# Minibinder mutations against a zinc/iron-chelating domain-containing protein

The target is a zinc/iron-chelating domain-containing protein from Thermodesulfobacteriaceae.

Target sequence: MLKNLKLIKKLDPDPTALMKEKIKVAEELFEHWNDYFYKDSKFLKLLKRYENAVLLSNQMMSNLETFNECYICSVIDKKGCCKAGIEAEVTVNILLLNLFLKKDVPKEREIPLKCFFVGPIGCKIFARPFICRDYFCRRLLNKLTQEKYALVTQVLNEELTLLYEITRYIRKQLEFLLGEFLLELDIVGYCWE

Starting binder sequence: MDSDFAEFRDRILRHIEVIARNFGEVDEDDIRHIVNRFSSFIKNDEEFDYLFSLALRLAEYLN

Modelled complex:
Amino acid sequence: MLKNLKLIKKLDPDPTALMKEKIKVAEELFEHWNDYFYKDSKFLKLLKRYENAVLLSNQMMSNLETFNECYICSVIDKKGCCKAGIEAEVTVNILLLNLFLKKDVPKEREIPLKCFFVGPIGCKIFARPFICRDYFCRRLLNKLTQEKYALVTQVLNEELTLLYEITRYIRKQLEFLLGEFLLELDIVGYCWE
Amino acid sequence: MDSDFAEFRDRILRHIEVIARNFGEVDEDDIRHIVNRFSSFIKNDEEFDYLFSLALRLAEYLN
């Protein structure tokens, strides 16, 4: 079944076009429903908790020079995990989350052959997919002491738990608001997480 | 198994698939890390053992 879908390459949009479509859908949903979400006190509390958790995780990663190691890997050694294609993990809900947080969402791929959202000094979106925050490659694990890794893991646990909760909350609200219309937009395949 | 747990399970399995497909082999320590990351959603040892064994099987298939 799935292998037959892979044989129809010419009918699939390229990754850049697909991401631009996702961004357009996210912006349209935000424009139509932002007022509904911003009047929801439960959502606003969750949104603020998530934002604070991301800021704390970013501070911890900066203090432990985690970002510096990824910079060296990506820019100097010309490797890195932010390869073209990984942006598929950025769902419409994650794009919406960035819009709700009033953060920039780039509309163009800046660096050819790299993730849609990576720039010269790192990732350009604030709310990132679960995988992009949780994955620690061997290079990074070798750099961190067990004590430093435990500190980073502790703050990331809170952030990632909240990411799961808020993206699920957004999904459930959209299902309530739009019902089966979500299926007609073919949004279910790449917007729900 | 309830629908919330099934959805949670599917997110864990997706996470493993993404790692295996994009970053390299998934070993037992990676799986333990991933399952433990969601520990606030795992209610008991039976759920943990189920998720852990399922994740191991998926990782062996993908590796």

Every structure and binding outcome described here is computed rather than measured.

## Round 1: F8->G

The mutation F8->G, in binder helix 1, leaves predicted binding essentially unchanged. F8 only grazes target Y164, and glycine makes no persistent contact, so the ring appears to contribute little in this background. The starting design remains the parent.

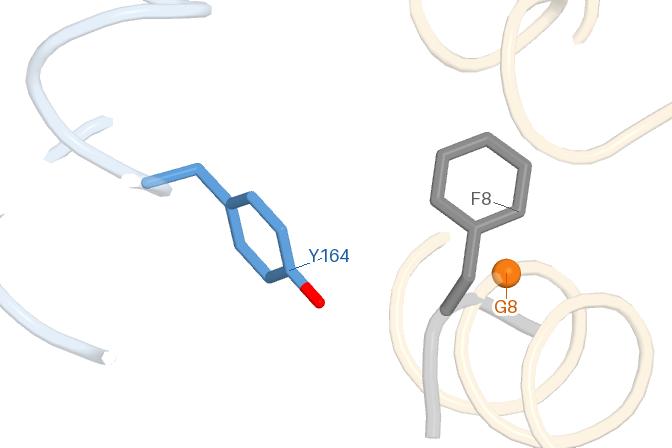
F8->G beside target Y164, with the old side chain in gray, the new one in orange and target residues in blue. These views use one predicted model apiece and draw its polar contacts as dashes; only those that persist from model to model count as bonds in the text.

## Round 2: R11->Y and N22->H

With R11->Y and N22->H in helix 1, the design outperforms the parent in silico by a wide margin. R11 rests against target Y164 and E193, whereas tyrosine keeps only Y164. H22 preserves the asparagine's contact with target I86, and also packs against and hydrogen-bonds to target E89. Elsewhere, binder E7 gains a salt bridge to target K172, and binder F8 a backbone hydrogen bond to Y164. Aromatic packing and the new polar contacts plausibly help, although the two mutations cannot be credited separately. Both are carried forward.

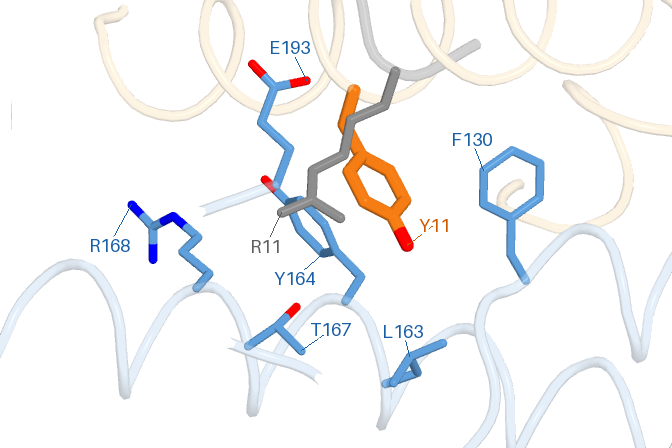
R11->Y with target F130, L163, Y164, T167, R168 and E193.

## Round 3: E7->D and F8->Q

Predicted binding is reduced by E7->D and F8->Q. Binder E7 forms salt bridges with target R168, R171 and K172, but the shorter aspartate reaches only R168. Q8 still lies against target Y164 without the backbone hydrogen bond. Either loss could matter, and the parent is kept.

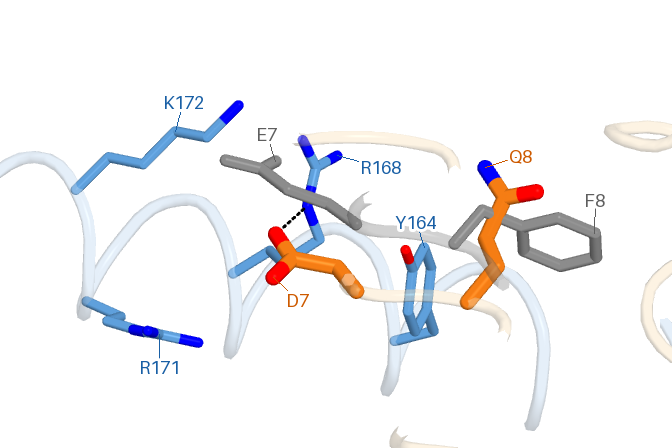
E7->D and F8->Q with target Y164, R168, R171 and K172.

## Round 4: F8->Y

The F8->Y variant underperforms in silico and is set aside. Tyrosine retains both the packing and the backbone hydrogen bond with target Y164, while binder F38 trades target T161 for Y164. These contacts offer no clear explanation for the decline.

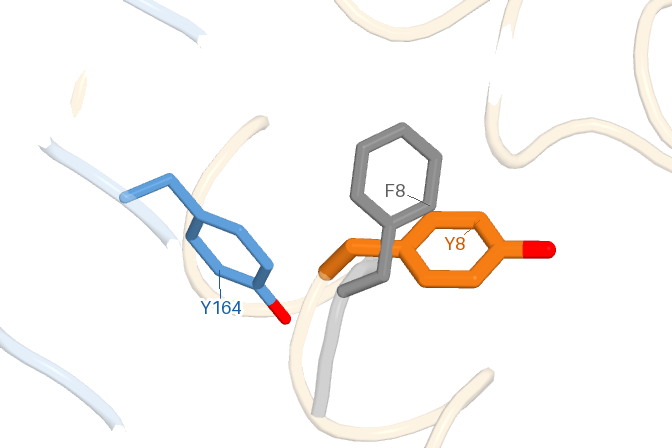
F8->Y next to target Y164.

## Round 5: E7->S

After E7->S, the modelled interface deteriorates. A hydrogen bond to target R168 replaces the glutamate's salt bridges, and binder F8 loses its backbone hydrogen bond to target Y164. Binder D4 picks up target K172, apparently without compensating. Together with round 3, this suggests that the basic patch favors both the charge and the reach of glutamate. E7 stays.

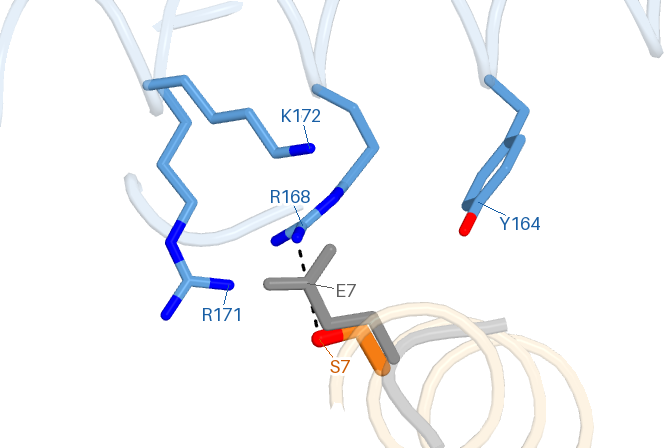
E7->S with target Y164, R168, R171 and K172.

## Round 6: Y11->I and F23->Y

Combining Y11->I with F23->Y sharply reduces predicted binding. I11 still touches target Y164, though it has no ring to offer. F23, in helix 1, packs against target C81, I86, I131 and Y135, and the more polar tyrosine loses both isoleucines. The E7–K172, F8–Y164 and H22–E89 binder–target polar contacts gained in round 2 also disappear, suggesting a disturbance along the helix. Neither mutation is kept.

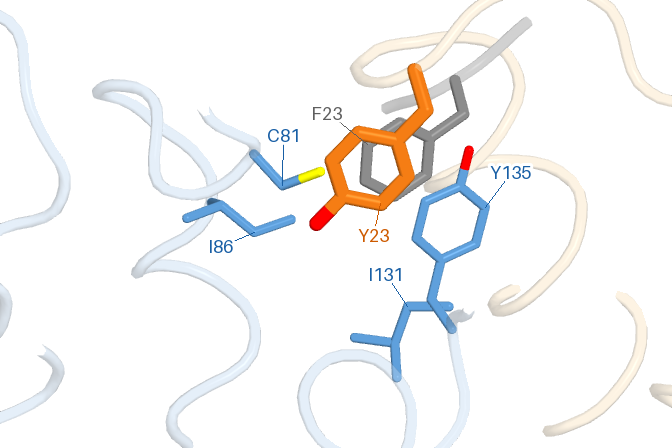
F23->Y with target C81, I86, I131 and Y135.

## Round 7: I34->A

In helix 2, I34->A underperforms the parent in silico. Neither side chain contacts the target consistently, yet binder R14 loses target E193 and binder F38 loses target T161. Isoleucine may support the binder's own packing, but direct contacts do not account for the result. The parent is retained.

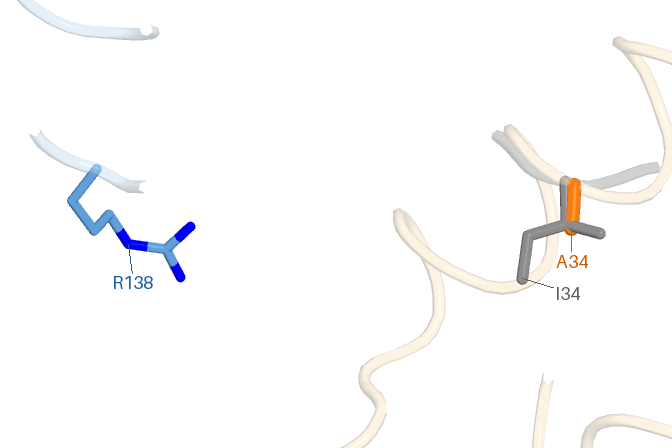
I34->A with target R138.

## Round 8: F23->Y and I34->K

Predicted binding is about the same with F23->Y and I34->K, so the parent stands. Y23 keeps target I131 and Y135 but gives up C81 and I86. K34 reaches the interface, lying against target F130 and forming a salt bridge with target D134, while binder H33 loses its hydrogen bond to that aspartate. Gains and losses may cancel. Tolerance of Y23 here points toward Y11->I as the greater liability in round 6, unless K34 is masking a cost.

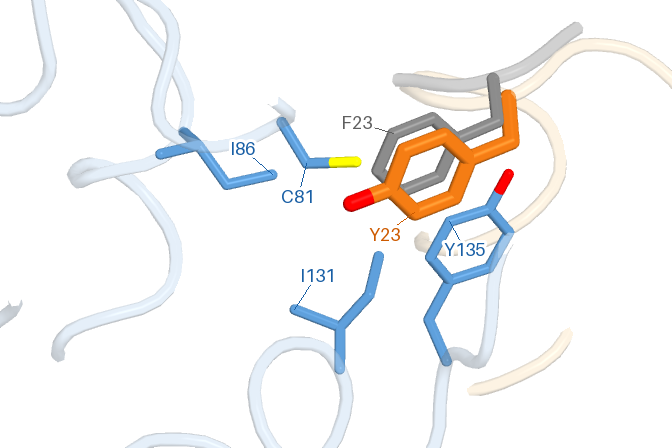
F23->Y with target C81, I86, I131 and Y135.

## Round 9: H22->N and F38->R

The modelled interface deteriorates markedly with H22->N and F38->R, and both are discarded. Asparagine contacts target I86 and I131 but loses the histidine's hydrogen bond to target E89. In helix 2, F38 packs against target L160 and T161; arginine keeps L160 and forms a salt bridge with target D134. Meanwhile, binder H33 loses its hydrogen bond to D134, and binder R37 its hold on target N157. The added arginine may disrupt an established polar network, although its effect is not isolated.

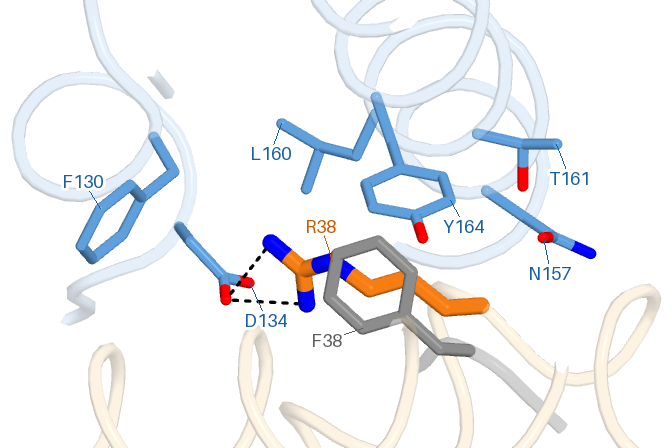
F38->R with target F130, D134, N157, L160, T161 and Y164.

## Round 10: R37->N and F38->Q

Together, R37->N and F38->Q reduce predicted binding. Binder R37 forms a salt bridge with target D134, hydrogen-bonds to N157 and lies along L156, N157 and L160. The short, neutral asparagine manages only a hydrogen bond to D134. Q38 keeps target L160 but loses T161. This partly hydrophobic surface probably suits the long arginine and the phenyl ring better, and both remain in the parent.

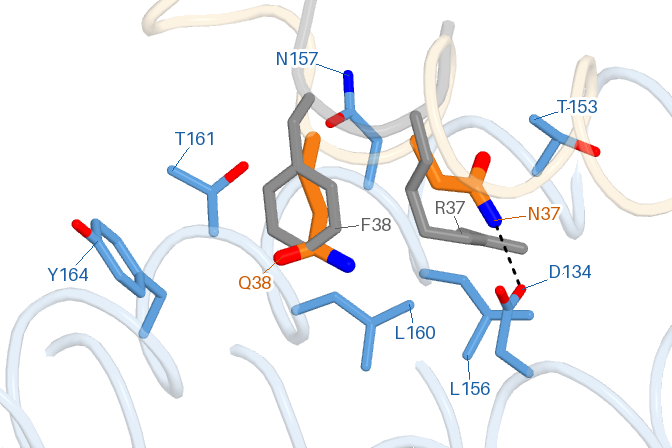
R37->N and F38->Q with target D134, T153, L156, N157, L160, T161 and Y164.

## Round 11: F8->H and H33->E

The design carrying F8->H and H33->E underperforms in silico and is not pursued. H8 still packs against target Y164, with a hydrogen bond that replaces the backbone one. In helix 2, H33 hydrogen-bonds to target D134, whereas glutamate bonds to target Y149 and puts a negative charge close to D134. Repulsion is a plausible cause, but position 8 may also contribute.

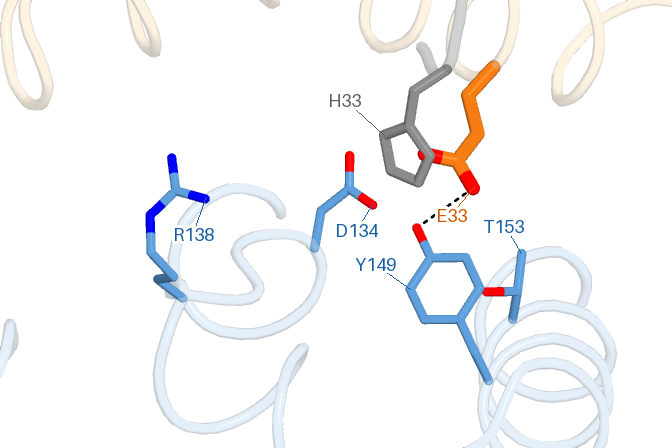
H33->E with target D134, R138, Y149 and T153.

## Round 12: F41->L

With F41->L in helix 2, predicted binding is improved. Phenylalanine packs against target T161, Y164 and E165, while leucine touches only T161 and Y164. No contact is gained, so the cause is uncertain. A smaller hydrophobic side chain may fit more comfortably and avoid pressing on the charged E165. This variant becomes the parent.

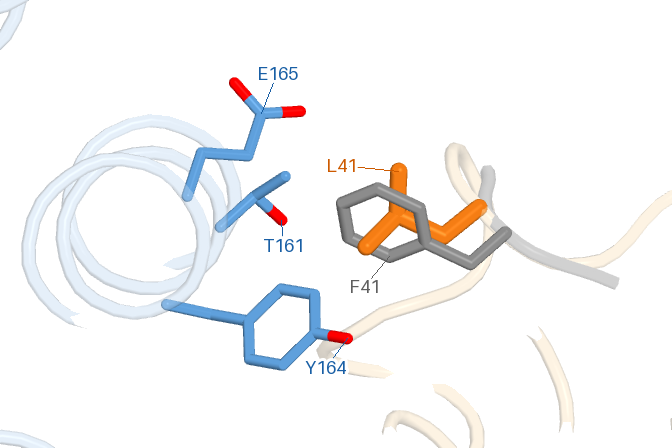
F41->L with target T161, Y164 and E165.

## Round 13: Y11->V and V18->Y

Introducing Y11->V and V18->Y gives a design that underperforms severely in silico. In the parent, Y11 rests on target Y164, and V18, in helix 1, sits against target E89 and I131. The variant cannot be placed on the target reliably, so its contacts cannot be read. Loss of the ring at 11 and crowding at 18 are both possible causes. Neither mutation is carried forward.

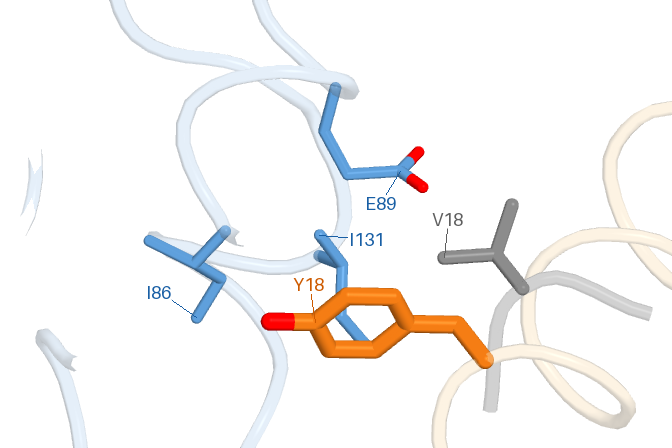
V18->Y with target I86, E89 and I131.

## Round 14: R14->A and I34->P

Predicted binding is greatly reduced by R14->A and I34->P, and the parent is retained. Alanine removes the packing and salt bridge between R14, in helix 1, and target E193. I34 only brushes target F130 and D134; proline packs against F130, but binder H33 loses its hydrogen bond to D134. Because proline lacks a backbone amide hydrogen, it may also distort helix 2.

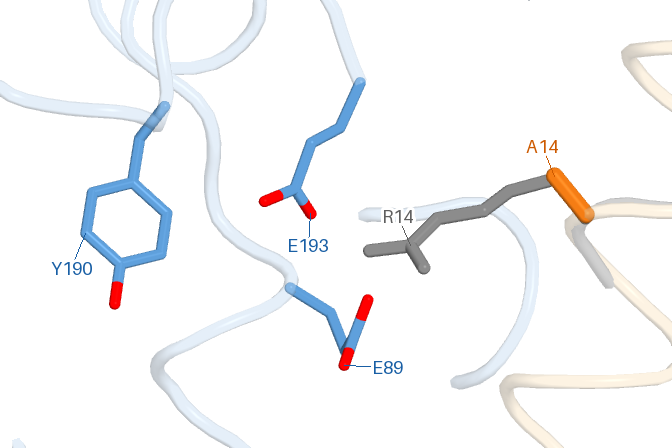
R14->A with target E89, Y190 and E193.

## Round 15: Y11->Q and H15->D

Under Y11->Q and H15->D, the modelled interface deteriorates substantially. Q11 leaves target Y164 for F130. In helix 1, H15 packs against F130; aspartate keeps that contact and adds target I131, but brings its charge near target E89 and D134. The binder shifts, losing the salt bridges from its E7 to target K172 and from its R21 to E89. Charge repulsion and the missing tyrosine may both contribute. Both mutations are dropped.

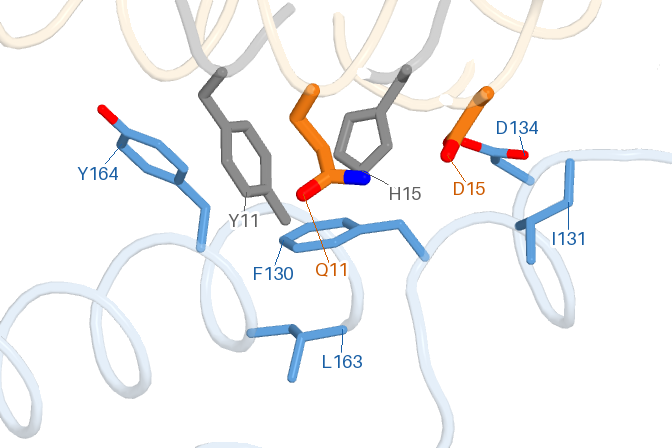
H15->D and Y11->Q with target F130, I131, D134, L163 and Y164.

## Round 16: V18->S

V18->S makes no appreciable difference to predicted binding. Serine exchanges the valine's packing against target E89 and I131 for a hydrogen bond to E89, apparently an even trade. This position seems to accept a small side chain of either polarity, and the parent keeps valine.

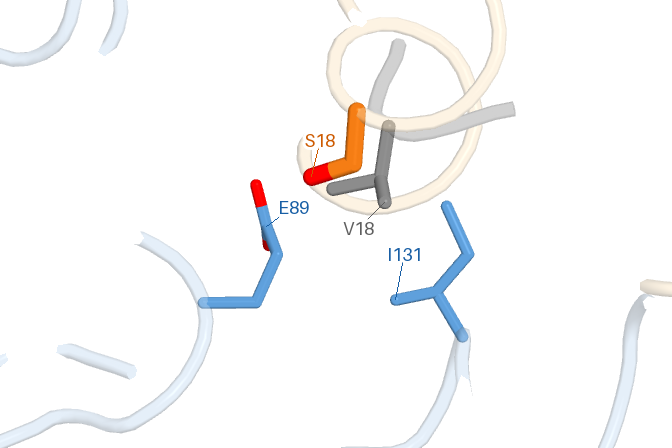
V18->S with target E89 and I131.

## Round 17: H15->Q and F23->H

The modelled interface improves with H15->Q and F23->H. Glutamine preserves the contact with target F130 and, unlike aspartate, adds no negative charge near E89 and D134. H23 keeps a ring against target I131 and Y135 while losing C81. Binder H22 gains I131, and binder R37 loses target L156 but gains a backbone hydrogen bond to T161. These adjustments may underlie the gain, which cannot be assigned to either mutation alone. Both are kept.

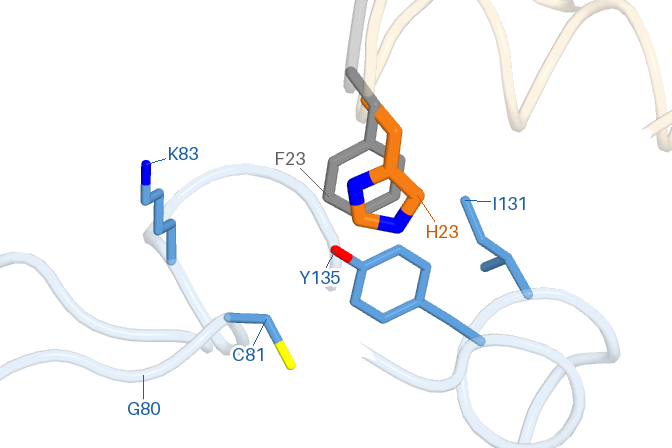
F23->H with target G80, C81, K83, I131 and Y135.

## Final design and target preferences

The round 17 design is the best overall, carrying R11->Y, H15->Q, N22->H, F23->H and F41->L. It far outperforms the starting design in silico, and its interface is predicted with confidence.

Final binder sequence: MDSDFAEFRDYILRQIEVIARHHGEVDEDDIRHIVNRFSSLIKNDEEFDYLFSLALRLAEYLN

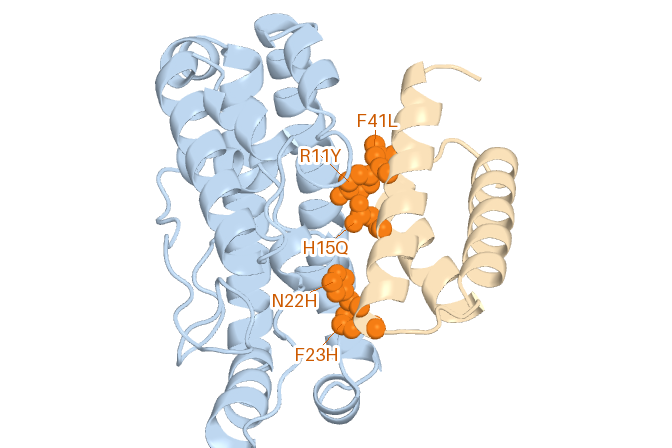
The whole final complex, with the target in pale blue, the binder in pale orange and side chains that differ from the start as orange spheres.

Along binder helix 1, the predictions favor a long acidic side chain at position 7, which joins D4 in facing the target's basic patch of R168, R171 and K172. They favor F8 and Y11 against target Y164. Near target E89, I86, I131 and Y135, they favor a small residue at 18, a hydrogen-bonding histidine at 22 and a ring at 23, with a neutral residue at 15 against target F130.

Along helix 2, the predictions favor H33 and R37 engaging target D134, with the arginine extending to N157 and L160. Hydrophobic residues suit positions 38 and 41 near target T161, and leucine is preferred to phenylalanine at 41.

The models argue against shortening E7, substituting tyrosine at 8 or trimming I34 to alanine. Other warnings are less certain because they come from paired mutations: acidic residues at 15 or 33 near target D134, replacement of Y11, R14 or R37, bulk at 18, proline at 34, and polar or charged residues at 38.